Minibinder variants against the Clp R domain of ClpB 1

The target was the Clp R domain of chaperone protein ClpB 1 from Synechocystis sp.

Target sequence: PTKFTEQAWDAIVKSQEVARRYKNTNLEVEHILLALLEQDMGLAARIFQRAAVDGEGLRQQLEIFTNRQPKQAYVEQLYLGRSLDVMLDRADAARSSWEDKFISVEHLLVGFAEDDRVGRKTLRAFNLDPQDLELAIKAIRGS

Starting binder sequence: MRRARKRAVLVSLDRNAYEVALGHPFTGEELAAAQADIERDAEEYLEEFEREYEAEQRERRGGR

Here is the predicted structure of the unmutated complex.
């Protein structure tokens, strides 16, 4: 059985639709973040607002990156991307370190922020380092 | 529980591929009928992924 919160698992599921929309063949970290940003009243958008990040600009930059990734005219089977495999491991490590029971949206964001392929660079472009992300997460969790 | 988490994601990817081929989300009956195939496909995929990882590790260590 999965050990994800409802919003986190929803992002995993919905990211597959994102990957297919861009005709990408691998499910990767960018698809997860785009799915998180598309959630109505989603926790990721609230965390970015708390951190004073331009969420729409972030989404647009990620969409451009995603659109440049390898495409196929018809994608029958999506494959688990290497960066996403690593991101999920990092999210679980954050869950464990924070003594949470389920991998949540904030753990996925921590994993994205540590991603060497695209995550770290994307957030840095919007002046959000991992420490600032963690502060915003703590502010949301404490309220 | 790393293996179980990865397996759950792979099951989700395989289910998605089946639903795309079908043209709509599964009904409960359709999911029940496909579940064994989905689980088998995901397990085979996970095993192949692990075999490729082990082969890469052997090669990086000299593999002799």
């Amino acid at each position: 059985p999965t050990k994800f919160t409802e919003q986190a698992w929803d992002a995993i599921v919905k990211s597959q639709e994102v990957a297919r929309r861009y005709k990408n063949t691998n499910l990767e970290v960018e698809h997860i973040l785009l799915a998180l940003l598309e959630q109505d009243m989603g926790l990721a958008a609230r965390i970015f607002q708390r951190a004073a990040v331009d969420g729409e600009g972030l989404r647009q930059q990620l969409e451009i990156f995603t659109n440049r990734q390898p495409k196929q005219a018809y994608v029958e089977q999506l494959y688990l991307g290497r960066s996403l495999d690593v991101m999920l491991d990092r999210a679980d490590a954050a869950r464990s370190s924070w003594e949470d029971k389920f991998i949540s949206v904030e753990h996925l964001l921590v994993g994205f922020a540590e991603d060497d392929r695209v995550g770290r660079k994307t957030l840095r472009a919007f002046n959000l380092d991992p420490q600032d992300l963690e502060l915003a997460i703590k502010a949301i969790r404490g309220s | 529980m790393r293996r179980a988490r990865k397996r759950a994601v792979l099951v989700s990817l395989d289910r998605n591929a089946y639903e795309v081929a079908l043209g709509h989300p599964f009904t409960g009956e359709e999911l029940a009928a496909a579940q064994a195939d989905i689980e088998r496909d995901a397990e085979e995929y996970l095993e192949e992924f692990e075999r490729e990882y082990e082969a890469e590790q052997r090669e990086r260590r000299g593999g002799r």

All structures and binding effects described here were computed, and none was measured.

1. A8L changed Ala8, in the binder's first helix, which rested against target Thr2. Predicted affinity fell sharply, and the starting design was kept. The mutant could not be placed reliably on the target, so there were no new contacts to interpret; leucine may have been too bulky for the position.

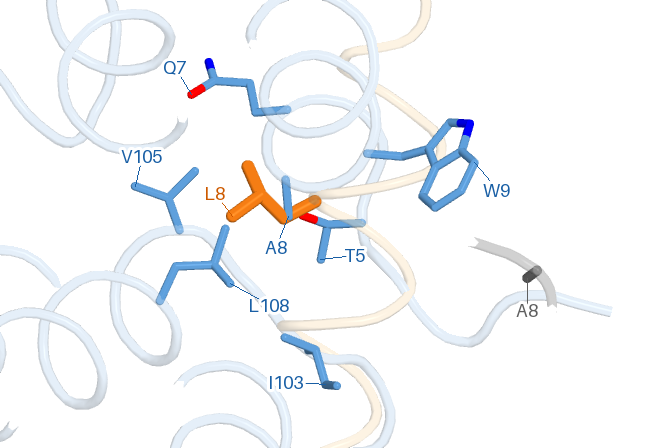
A8L laid onto the earlier design's pose near target Thr5, Trp9 and Ile103, with the old side chain gray, the new one orange and target residues blue. Throughout, dashed lines are the polar contacts of just the one model drawn; the description keeps to bonds found in a majority of the models.

2. R5I/K6R altered neighbors in the first helix. Binder Arg5 had touched target Phe4 and formed salt bridges with Asp89 and Asp92, while binder Lys6 had touched target Leu80 and paired with Asp85. A large rise in predicted affinity made this the best design so far. Ile5 settled against target Leu88, Asp92 and Ile103, and Arg6 kept the Asp85 bridge. Binder Ala8 also gained contact with target Trp9, and binder Phe49 with target Leu80. Covering a hydrophobic patch was plausibly worth more than the lost salt bridges, though neither edit was tested alone.

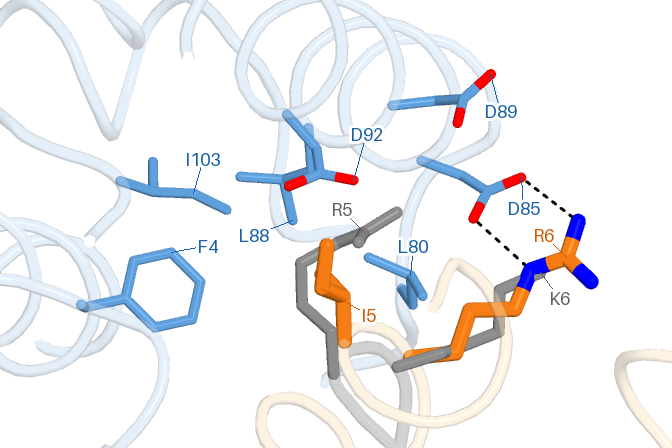
R5I/K6R with target Phe4, Leu80, Asp85, Leu88, Asp89, Asp92 and Ile103.

3. V20Q replaced a first-helix valine that lay against target Arg20. Predicted affinity held steady, and the edit was not kept. Gln20 touched the same arginine, suggesting that this contact tolerated a polar side chain. Elsewhere, binder Met1 reached target Asp92 and binder Asp14 hydrogen-bonded to target Gln77, without evident benefit.

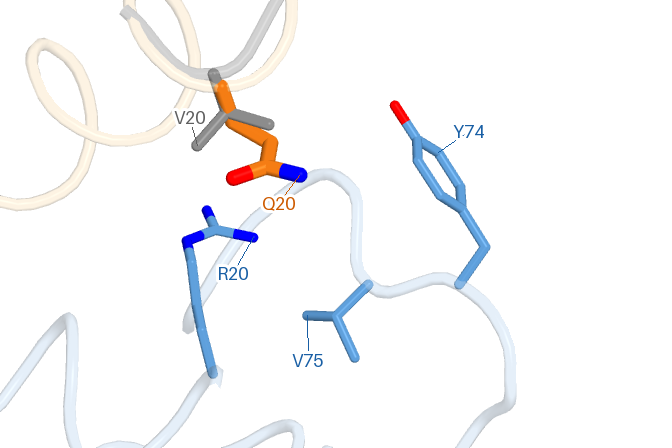
V20Q with target Arg20, Tyr74 and Val75.

4. A8L was made again, now on the R5I/K6R design, where binder Ala8 sat against target Trp9. Predicted affinity fell steeply, and alanine stayed. Leu8 contacted target Pro1, Lys3, Phe4 and Trp9, and binder Met1 met target Asp92. The larger side chain probably crowded the target's N-terminus, where alanine's methyl group let the helix lie close.

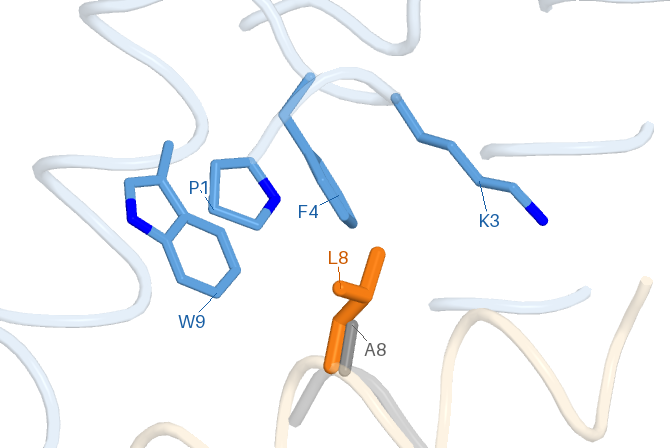
A8L with target Pro1, Lys3, Phe4 and Trp9.

5. I5R/R6L replaced binder Ile5, which touched target Leu88, Asp92 and Ile103, and binder Arg6, the partner of target Asp85. The mutant was dropped after a large fall in predicted affinity. The binder adopted a different pose, with Arg5 bridging to target Asp85 and hydrogen-bonding to the backbone of target Leu80, which both new side chains touched. The earlier pose seemed to favor a hydrophobic residue followed by a cation, although the two edits could not be separated.

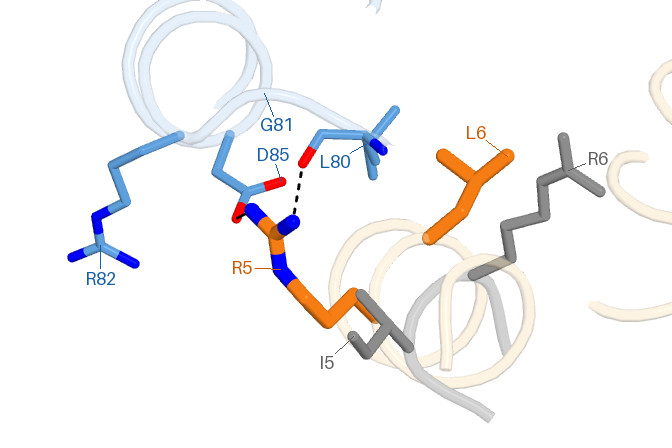
I5R/R6L with target Leu80, Gly81, Arg82 and Asp85, the old binder laid onto the new pose.

6. L13G/D14W changed the middle of the first helix. Binder Leu13 had nestled among target Gln16, Leu27, Leu78, Tyr79 and Leu80, whereas binder Asp14 had only grazed target Gln77. Predicted affinity fell far below that of the best design so far, and the pair was discarded. Gly13 made only marginal contact with target Gln16, Arg20 and Gln77, while Trp14 leaned on Gln77. Binder Leu10 and Ala17 lost their contacts, and binder Arg6 reached target Leu80. Glycine probably left a hydrophobic pocket empty and loosened the helix, but this mutant alone could not assign the loss.

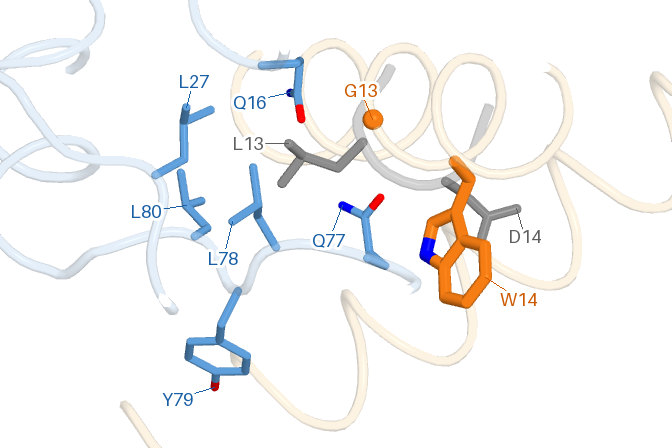
L13G/D14W with target Gln16, Leu27 and Gln77 through Leu80.

7. F49V shortened Phe49 in the binder's second helix, whose ring lay against target Leu80, Arg82 and Asp85. Predicted affinity fell, so phenylalanine was retained. Val49 held no consistent contact, probably because it was too short to span the gap. Binder Arg2 also lost contacts with target Asp85 and Asp89. New ones, from binder Met1 to target Asp92 and binder Ile5 to target Phe4, apparently did not compensate.

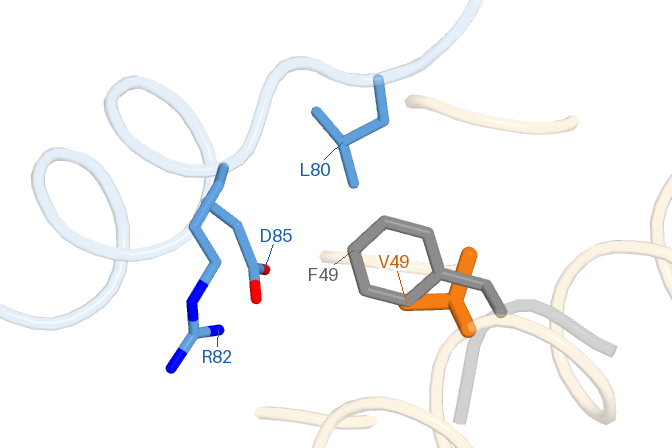
F49V with target Leu80, Arg82 and Asp85.

8. L13S/N16L replaced binder Leu13, seated by target Leu27 and the Leu78 to Leu80 loop, and binder Asn16, which touched target Gln16 and hydrogen-bonded to Arg20. There was a large fall in predicted affinity, and neither edit was carried forward. Ser13 offered only a backbone hydrogen bond to target Gln16, while Leu16 lay against target Gln16 and Arg20. Binder Ile5, Ala8 and Leu10 each lost some packing, although binder Arg6 met target Leu80. A small polar residue in a largely hydrophobic pocket was the likelier cause, without being isolated.

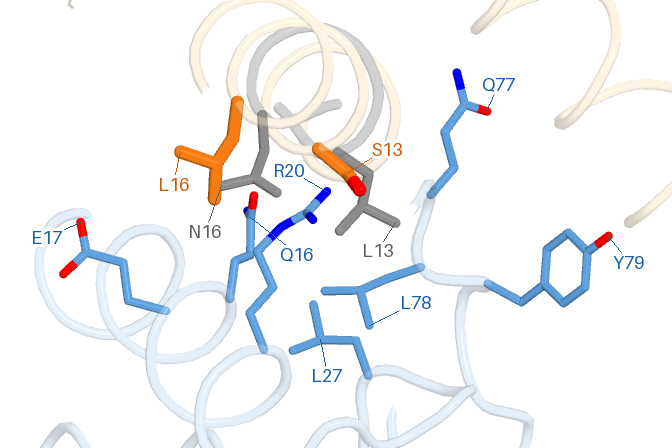
L13S/N16L with target Gln16, Arg20, Leu27, Leu78 and Tyr79.

9. D14W alone replaced the binder aspartate that brushed target Gln77. Predicted affinity rose, and the best design so far became R5I/K6R/D14W. Trp14 lay against target Gln77 and Tyr79, and the backbone of binder Leu13 gained a hydrogen bond to that glutamine. Binder Arg6 took over from Leu10 against target Leu80. The broad indole ring probably covered loop surface that aspartate could not. This result also pointed to L13G as the damaging edit in mutant 6.

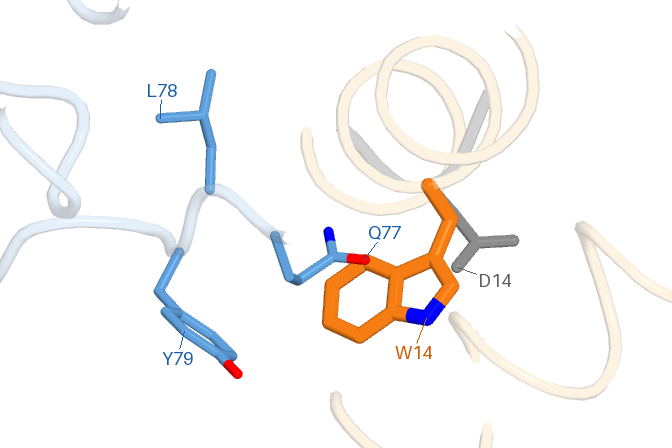
D14W with target Gln77, Leu78 and Tyr79.

10. Y45S removed a second-helix ring that rested on target Tyr79. Little changed in predicted affinity, and Tyr45 was kept. Ser45 had no lasting contact, binder Trp14 lost target Tyr79, and the backbone hydrogen bond from binder Leu13 to target Gln77 disappeared. These contacts therefore seemed dispensable, which cautioned against crediting them for the gain from D14W.

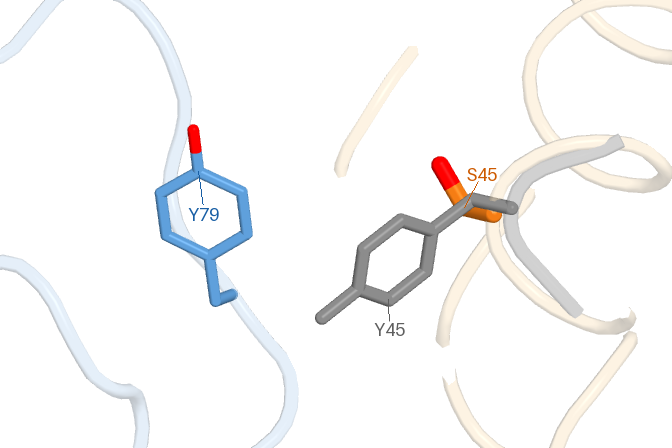
Y45S with target Tyr79.

11. E52K reversed the charge of a second-helix glutamate that had no stable partner on the target. Predicted affinity stayed level, and the edit was set aside. Lys52 only skimmed target Arg82, presumably too loosely for repulsion between the positive charges to matter.

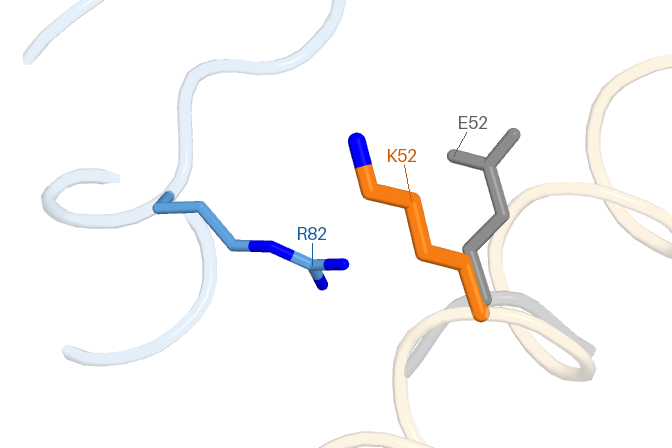
E52K with target Arg82.

12. E59R reversed a charge farther along the second helix, where binder Glu59 made no sustained contact with the target. The mutant roughly matched the best design so far in predicted affinity and did not replace it. Arg59 also stayed clear of the target and probably faced solvent, while binder Met1 picked up contact with target Asp92.

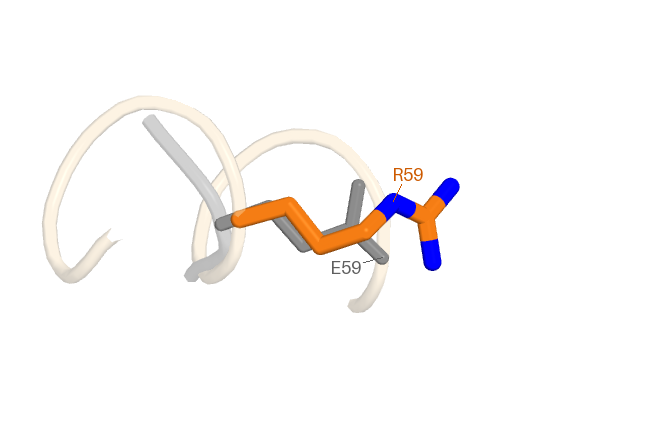
E59R, with no target residue close enough to be drawn.

13. A4R/E56M edited both helices. Binder Ala4 had lightly touched target Lys3, and binder Glu56 had formed a salt bridge with target Arg82. Predicted affinity was essentially unchanged, and the pair was not adopted. Arg4 brought a positive charge close to that of target Lys3, and Met56 found no regular partner. Binder Glu52 took up the bridge to target Arg82, which may have cushioned the loss.

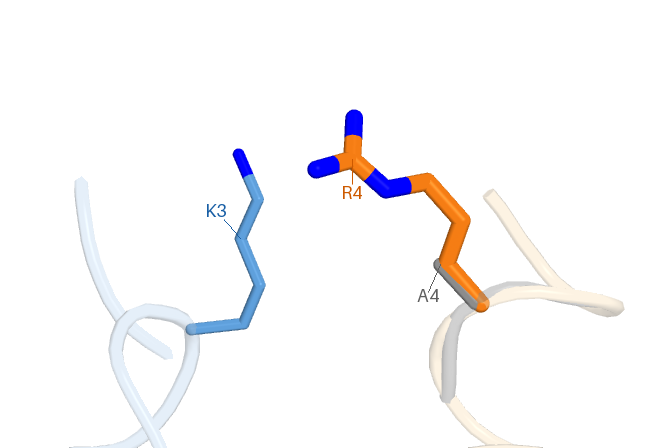
A4R with target Lys3.

14. N16D put a charge on binder Asn16, which touched target Gln16 and hydrogen-bonded to Arg20. Predicted affinity hardly moved, so asparagine remained. Asp16 kept the contact with target Gln16 and formed a salt bridge with Arg20. The cost of drawing water away from the charges may have offset their attraction.

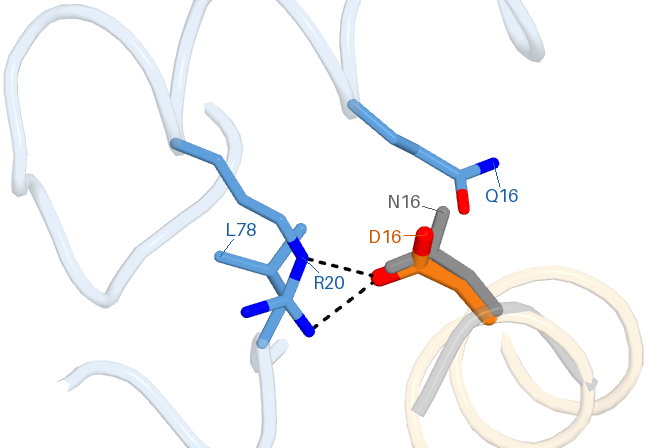
N16D with target Gln16, Arg20 and Leu78.

15. L13V/N16V replaced binder Leu13, in its pocket between target Gln16, Leu27 and the Gln77 to Leu80 loop, and binder Asn16, beside target Gln16 and Arg20. A fall in predicted affinity left the best design so far in place. Val13 reached only target Gln16 and Leu78, and Val16 only target Gln16. Binder Trp14 lost target Tyr79, and binder Ala17 lost target Gln77. The shorter Val13 probably underfilled the pocket, though valine's modest helix preference could have mattered at either position.

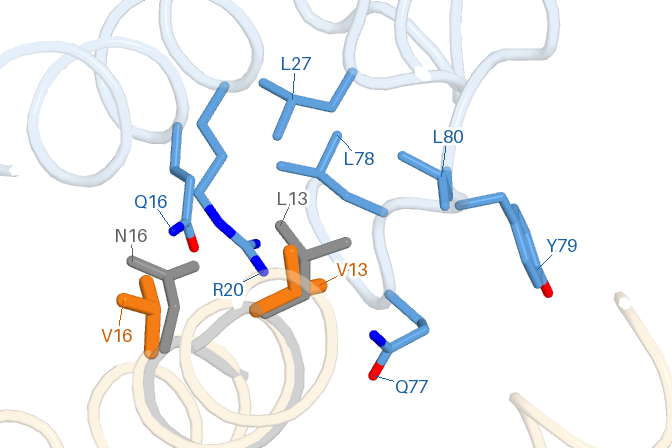
L13V/N16V with target Gln16, Arg20, Leu27 and Gln77 through Leu80.

16. S12Q lengthened a first-helix serine that touched target Trp9 and hydrogen-bonded to Gln16. No clear change in predicted affinity followed, and serine was kept. Gln12 lay across target Trp9, Val13 and Gln16 without the hydrogen bond, and binder Arg6 added packing against target Asp85. The wider contact may have balanced the lost bond.

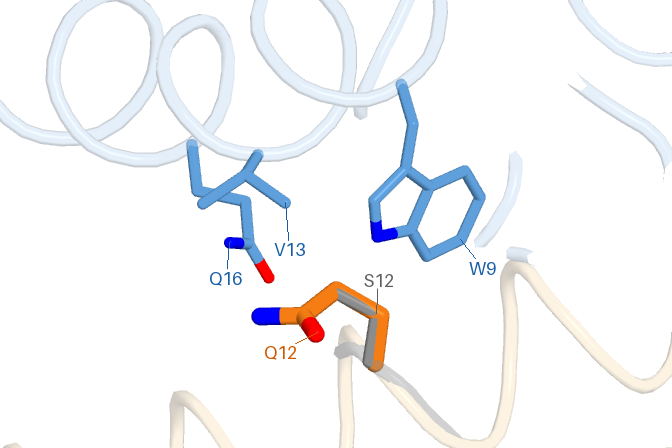
S12Q with target Trp9, Val13 and Gln16.

17. F49Y added a hydroxyl to binder Phe49, which now touched target Leu80 and Asp85. Predicted affinity remained about the same, and the edit was not carried forward. Tyr49 contacted target Leu80, Arg82 and Asp85 and hydrogen-bonded to the charged pair, while binder Arg6 again packed against target Asp85. Taken with F49V, this suggested that the ring's reach mattered more than added hydrogen bonds.

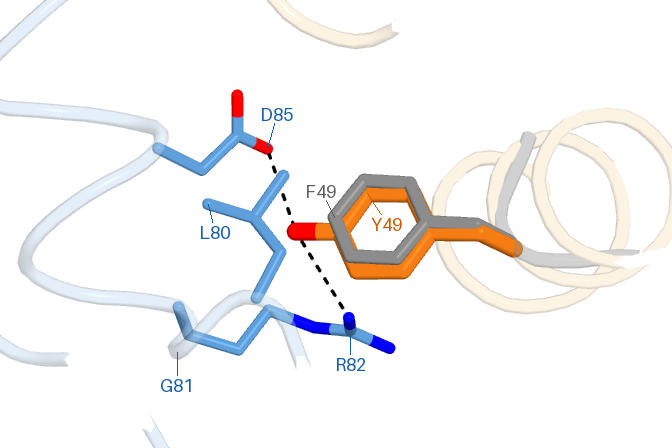
F49Y with target Leu80, Gly81, Arg82 and Asp85.

18. L13Q put an amide side chain in place of binder Leu13, which touched target Gln16, Leu27, Leu78, Tyr79 and Leu80 and bonded through its backbone to Gln77. Predicted affinity fell sharply, and leucine stayed. The mutant's placement was too uncertain for contacts to explain the result. Since glutamine is near leucine in size, its polarity was the likely problem.

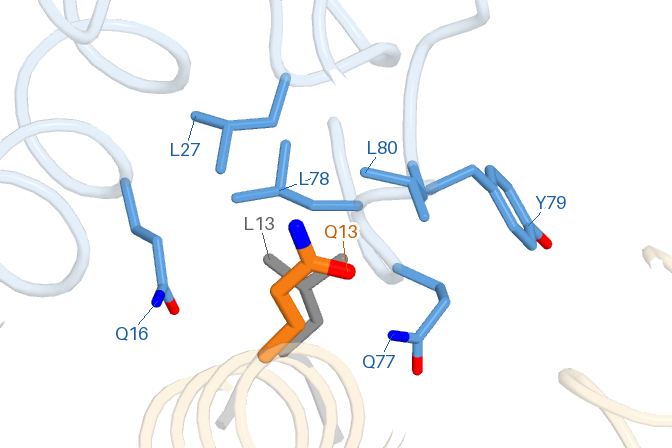
L13Q laid onto the earlier design's pose, with target Gln16, Leu27 and Gln77 through Leu80.

19. N16L alone replaced binder Asn16, the neighbor of target Gln16 and hydrogen-bond partner of Arg20. Predicted affinity was little altered, and the edit was not kept. Leu16 lay against both residues, binder Val20 reached target Glu76, and binder Leu13 lost its backbone bond to target Gln77. This tolerance implicated L13S in mutant 8, although that mutant lacked Trp14.

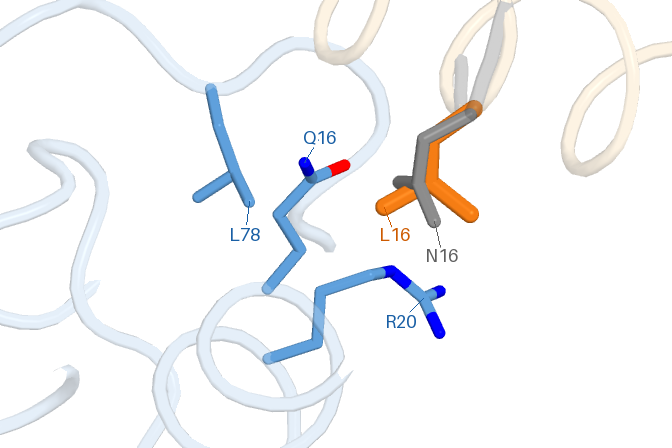
N16L with target Gln16, Arg20 and Leu78.

The best design overall was mutant 9, carrying R5I/K6R/D14W. Its predicted affinity was far above that of the start, and its interface was modelled with confidence.

Final binder sequence: MRRAIRRAVLVSLWRNAYEVALGHPFTGEELAAAQADIERDAEEYLEEFEREYEAEQRERRGGR

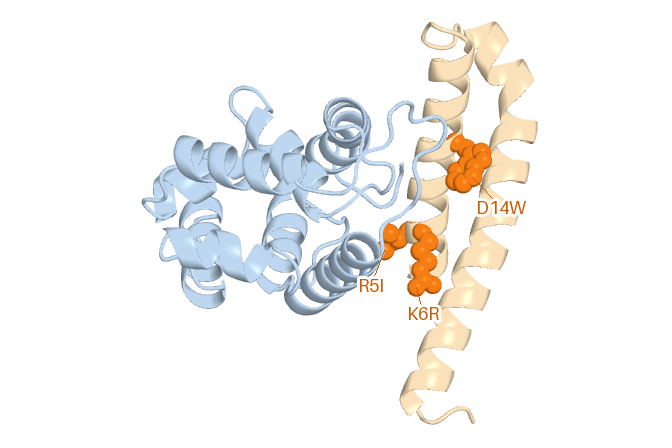
The whole final complex, with the target pale blue, the binder pale orange and the side chains changed by R5I/K6R/D14W as orange spheres.

The predictions favored a binder anchored by well-fitted hydrophobic side chains, with leucine at position 13 against target Leu27 and the Leu78 to Leu80 loop. They also favored tryptophan at binder position 14, over target Gln77 and Tyr79, and phenylalanine or tyrosine at binder position 49, reaching target Leu80 and Asp85. Binder Ile5 and Arg6 were favored as a pair, the first covering target Leu88 and Ile103 and the second meeting the charge of target Asp85. Binder position 8, beside target Trp9, did best as a small alanine.

The changes to avoid, by these predictions, were a shorter or polar residue at binder position 13, leucine's bulk at 8, a short side chain at 49, and reversal of the hydrophobic and cationic order at 5 and 6. Binder positions 4, 12, 16, 20, 45, 52, 56 and 59 each accepted substitution, but new polar contacts around the rim brought no clear rise in predicted affinity.